# Nanobody variants against a guanylate kinase-like domain-containing protein from Actinomycetota

Target sequence: MKLLVIIGPSGSGKSAAMRELQARGRIAVTPSWTTRPRRADESEATVEHRFVDDAEFDRLLNEGFFLQTISLFGHRYGMPPVEQPSGGVIPTIMMRAPRLNLVDEHYPEHVVYQIEAPFEEARARILAAGGIAEDDIRVTGWKEERALGEQLADRVIKATGSGPRLIEIIERALSEDFGSERGSP

Starting nanobody, numbered sequentially: QVQLVETGGGLVQAGGSLRLSCAASGNTKYLISMGWFRQAPGKQRELVAAISLTGDTKYADSVKGRFTISRDNTKGSVYLQMNSLKPEDTAVYYCAASDTFSDFDDMSYWGRGTQVTVSS

All structures and binding outcomes described here were computational predictions, and none was measured experimentally.

## 1. Positions 53 and 56

Two CDR2 mutations, L to I at position 53 and D to R at position 56, improved predicted binding. Binder D56 had placed a negative charge beside target E144, whereas R56 formed a salt bridge with it. I53 packed against target E144 and L148, without the leucine's A147 contact or backbone hydrogen bond to E144. Relief of charge repulsion was a plausible cause, although the mutations were not tested separately. This variant became the current lead.

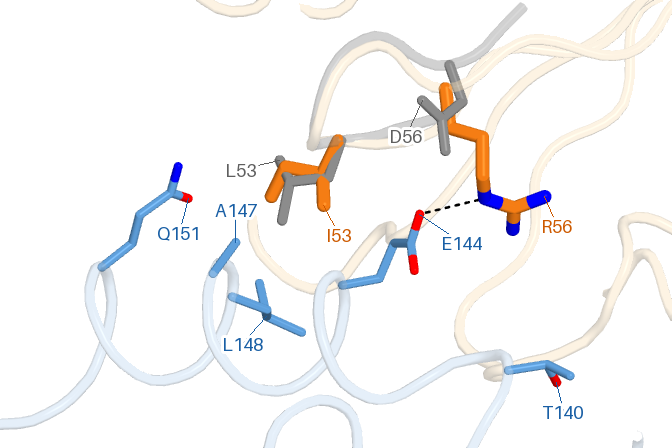
L to I at position 53 and D to R at position 56 near target E144, A147 and L148, with old side chains gray, new ones orange and target residues blue. In every panel, a dashed line is a polar contact in that particular model; the text follows the consensus of the predictions, so the two can differ.

## 2. Position 101

Predicted affinity rose with F to L at position 101, in CDR3. The phenylalanine had touched target R96, P98, I137, E144 and E145, while leucine retained only I137 and E145. The smaller side chain may have fitted more comfortably, but the contacts alone did not explain the gain. L101 was carried forward.

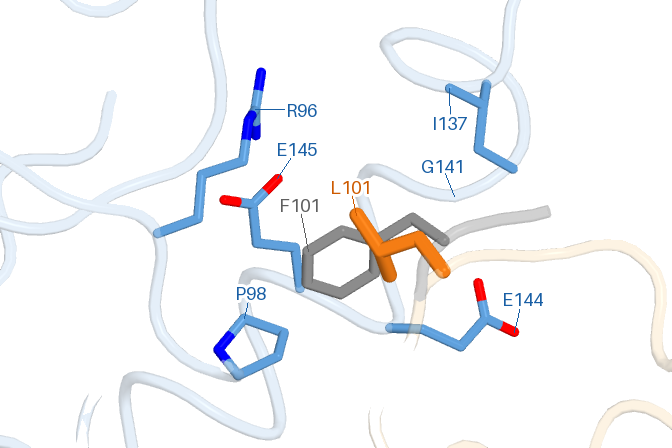
F to L at position 101, with target R96, P98, I137, E144 and E145.

## 3. Position 54

T to A at position 54 was expected to help, and was retained. Alanine gave up the threonine's hydrogen bond to target E144 and packed against target K143 and E144. Elsewhere, binder K29 and Y30 gained hydrogen bonds to target Q151 and N101, respectively, and binder L101 reached target P98, while binder D99 lost its salt bridge to target R99. The smaller residue may have let the nanobody settle differently.

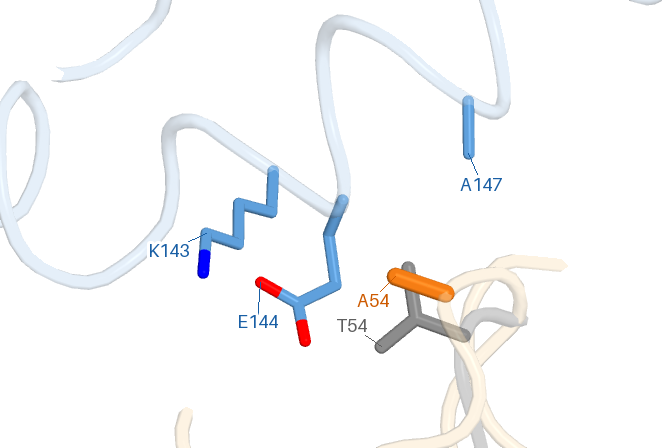
T to A at position 54, with target K143, E144 and A147.

## 4. Positions 32, 53 and 99

Combining I to F at position 32, I to E at position 53 and D to E at position 99 sharply reduced predicted binding, and no reliable complex was obtained. In the current lead, both isoleucines lay against target E144 and L148, while binder D99 only grazed target P98. Crowding by F32 or repulsion between E53 and target E144 could each have contributed. The variant was discarded.

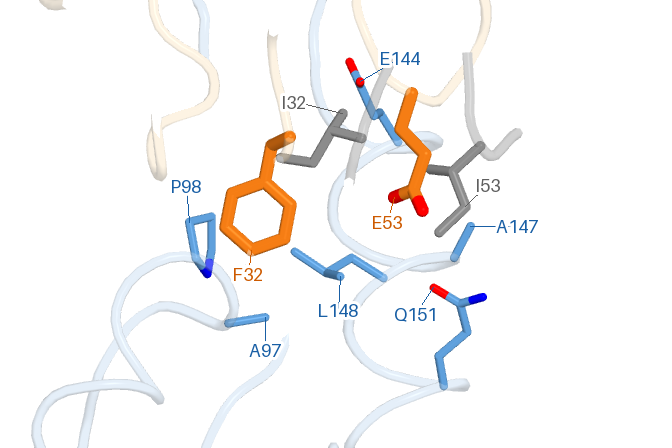
I to F at position 32 and I to E at position 53, with target P98, E144 and L148.

## 5. Position 101

Predicted affinity fell steeply with L to P at position 101. Leucine had by now packed against target P98, I137, E144 and E145, but proline only brushed I137. Its short ring probably could not cover this patch and may have constrained CDR3. L101 stayed.

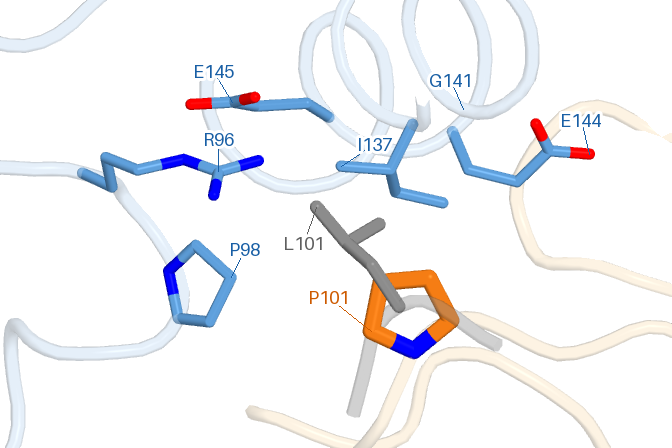
L to P at position 101, with target P98, I137, E144 and E145.

## 6. Positions 53 and 99

I to V at position 53 with D to V at position 99 reduced predicted binding. V53 kept the isoleucine's contacts with target E144, A147 and L148, and position 99 remained peripheral. However, binder K29 lost its hydrogen bond to target Q151, which bonded to binder N73 instead, and binder L101 left target P98. This suggested a small shift in docking, attributable to neither mutation alone. Neither was kept.

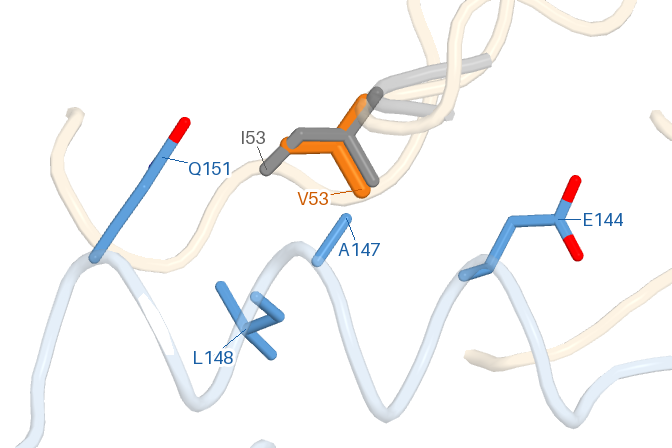
I to V at position 53, with target E144, A147 and L148.

## 7. Position 53

I to M at position 53 was expected to hurt considerably, and the nanobody could no longer be placed with confidence. Although also hydrophobic, the longer, flexible methionine may have suited the helical surface at target E144, A147 and L148 less well than compact isoleucine, which remained.

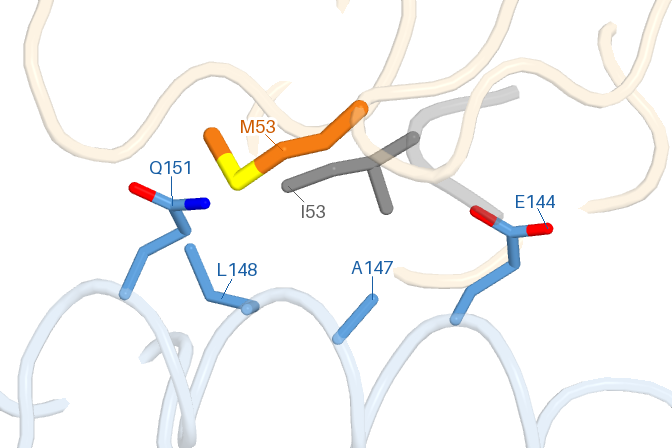
I to M at position 53, with target E144, A147 and L148.

## 8. Position 101

With L to R at position 101, predicted binding was greatly reduced. Arginine formed no salt bridge with target E144 or E145, abandoned the leucine's packing and only skimmed target F73. Binder K29, Y30 and I32 also lost contacts. The site appeared to favor nonpolar packing despite its acidic neighbors, and the current lead stood.

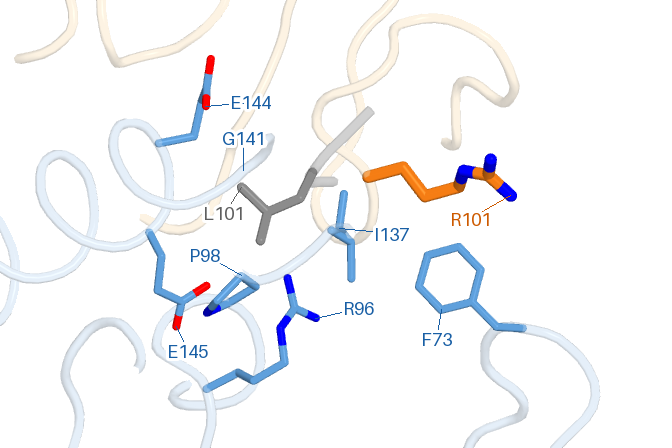
L to R at position 101, with target F73, P98, I137, E144 and E145.

## 9. Positions 29, 33 and 102

K to R at position 29, S to T at position 33 and S to G at position 102 together raised predicted affinity. In CDR1, R29 preserved the lysine's salt bridge to target D104, backbone hydrogen bond to Q151 and packing against L152. Position 33 made no persistent contact before or after, and G102 came only lightly against target I137. Binder R56 gained a hydrogen bond to the backbone of target T140. No single mutation could be credited, and all three entered the current lead.

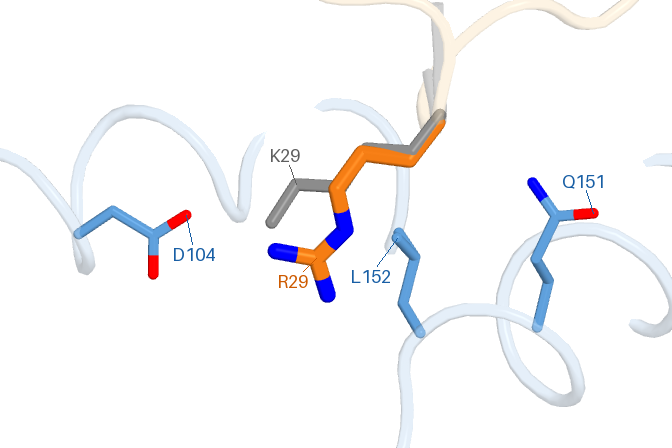
K to R at position 29, with target D104, Q151 and L152.

## 10. Positions 30, 99 and 102

Predicted binding dropped markedly with Y to R at position 30, D to N at position 99 and G to E at position 102, leaving no credible binding mode. Binder Y30 had packed against target L100, N101 and L152 and hydrogen-bonded to D104 and the N101 backbone. Because the other two positions had made only marginal contact, losing tyrosine was the likeliest cause, though it was not isolated. The variant was set aside.

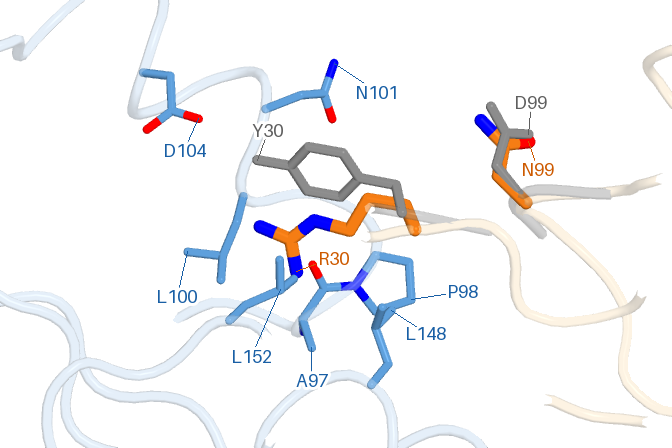
Y to R at position 30 and D to N at position 99, laid onto the earlier design's pose, with target L100, N101, D104 and L152.

## 11. Positions 30 and 53

Y to W at position 30, paired with I to N at position 53, strongly reduced predicted binding. W30 kept the aromatic packing and added target P98, but lacked both of tyrosine's hydrogen bonds. N53 gained a hydrogen bond to the backbone of target E144 but lost target L148, and binder R29 lost its salt bridge to target D104. Either mutation may have been responsible, and neither was adopted.

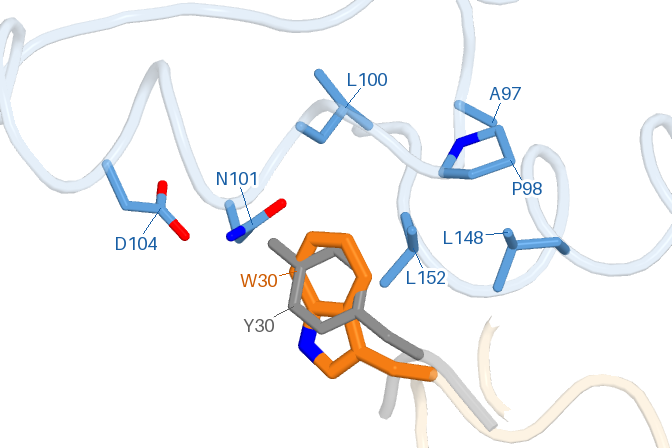
Y to W at position 30, with target P98, L100, N101, D104 and L152.

## 12. Position 99

D to T at position 99 left predicted binding essentially unchanged. Both residues made only glancing contact with target P98, so the charge here apparently mattered little in the current lead. D99 was kept.

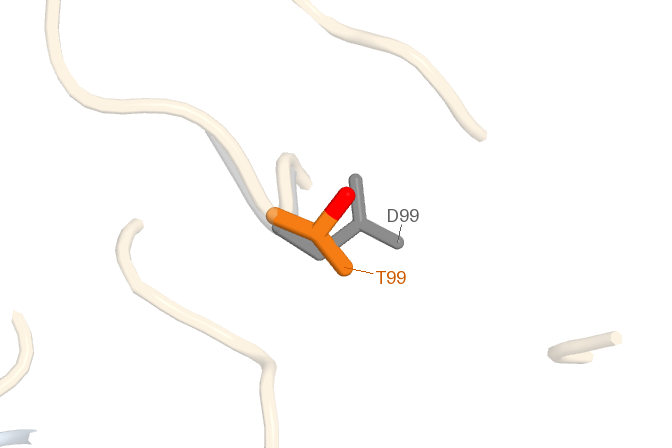
D to T at position 99, with no target residue close enough to be drawn.

## 13. Position 52

S to V at position 52 was expected to be very damaging, and the modelled docking became uncertain. Serine had packed against target E144 and hydrogen-bonded to it. Valine had no hydroxyl to offer the carboxylate and may also have crowded it. S52 remained.

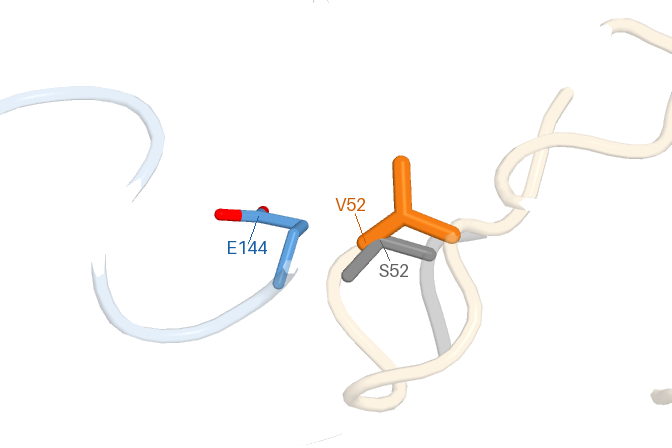
S to V at position 52, with target E144.

## 14. Position 53

Predicted affinity fell sharply with I to F at position 53, which yielded no dependable complex. The ring was probably too bulky for the space isoleucine occupied against target E144, A147 and L148. As with methionine, hydrophobicity alone seemed insufficient, and I53 stayed.

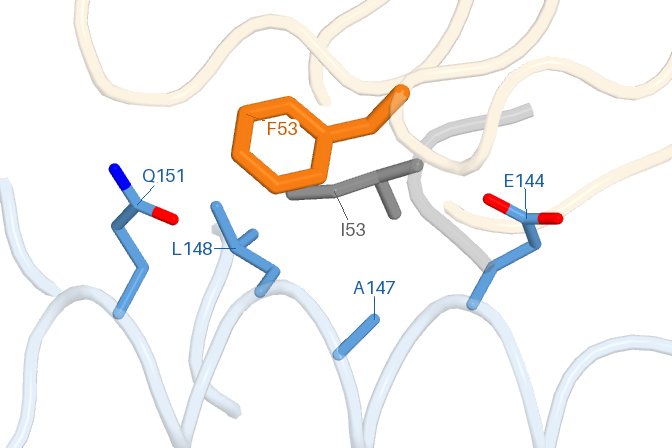
I to F at position 53, with target E144, A147 and L148.

## 15. Position 56

R to Y at position 56 reduced predicted binding and was not retained. Tyrosine only brushed target E144, losing the arginine's salt bridge there and its hydrogen bond to the target T140 backbone. The rigid ring may also have been awkward at this polar edge.

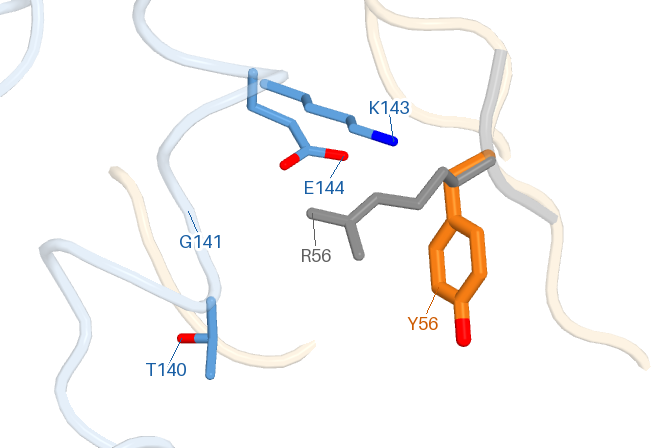
R to Y at position 56, with target T140, K143 and E144.

## 16. Position 56

Predicted binding was about the same with R to Q at position 56. Glutamine lost the same two bonds and only grazed target K143 and E144. The salt bridge therefore appeared dispensable, and its loss alone could not account for the tyrosine result. A flexible polar residue seemed sufficient, although R56 stayed in the current lead.

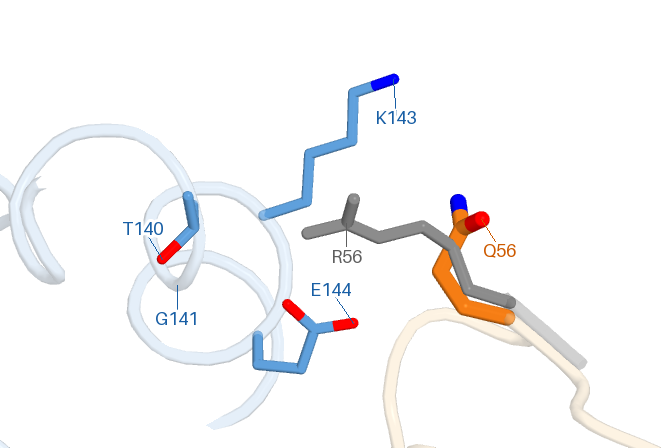
R to Q at position 56, with target T140, K143 and E144.

## 17. Positions 32, 52 and 56

I to V at position 32, S to N at position 52 and R to D at position 56 together lowered predicted affinity substantially. V32 lost target P98 and L148, N52 lacked serine's hydrogen bond to target E144, and D56 made no lasting contact, possibly being repelled by E144. A new backbone hydrogen bond from binder G102 to target E144 evidently did not compensate. The individual effects were unresolved, and the variant was dropped.

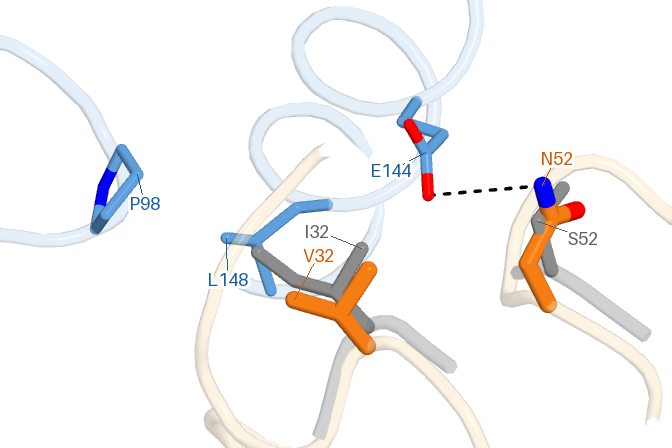
I to V at position 32 and S to N at position 52, with target P98, E144 and L148.

## 18. Position 30

Y to D at position 30 greatly reduced predicted binding, so Y30 was kept. Aspartate lost tyrosine's packing and both hydrogen bonds, making only faint contact with target N101, L148 and L152. It was probably too short and polar for this leucine-lined site, and its charge was ill suited to nearby target D104.

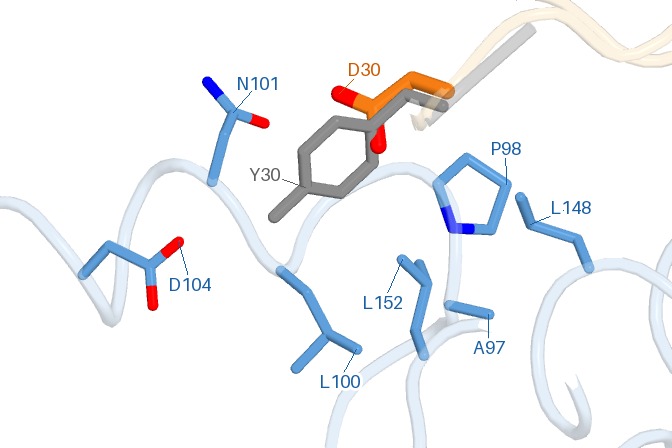
Y to D at position 30, with target L100, N101, D104, L148 and L152.

## Final design and target preferences

Variant 9 was the best overall, with a confidently modelled interface and far better predicted binding than the start. It carried R29, T33, I53, A54, R56, L101 and G102.

Final sequence: QVQLVETGGGLVQAGGSLRLSCAASGNTRYLITMGWFRQAPGKQRELVAAISIAGRTKYADSVKGRFTISRDNTKGSVYLQMNSLKPEDTAVYYCAASDTLGDFDDMSYWGRGTQVTVSS

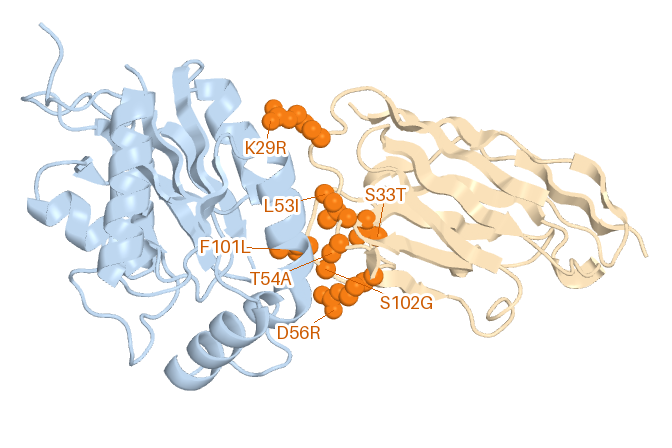
The final complex, with the target pale blue, the binder pale orange and side chains that differ from the start as orange spheres.

The predictions favored a binder that engaged two neighboring helical regions of the target. Around target D104 and L152, they favored a basic residue at binder position 29 and tyrosine at 30, which combined aromatic packing with hydrogen bonding. Around target E144, they favored the small hydroxyl of S52, alanine at 54, and arginine or glutamine at 56. Nonpolar packing came from binder I32 and I53 against target L148, and binder L101 against target P98 and I137. Binder position 99 tolerated threonine.

The predictions argued against aspartate at binder position 30, valine at 52, methionine or phenylalanine at 53, tyrosine at 56, and proline, arginine or the original phenylalanine at 101. Acidic residues facing target E144 also appeared unfavorable, although that evidence came only from combined mutations.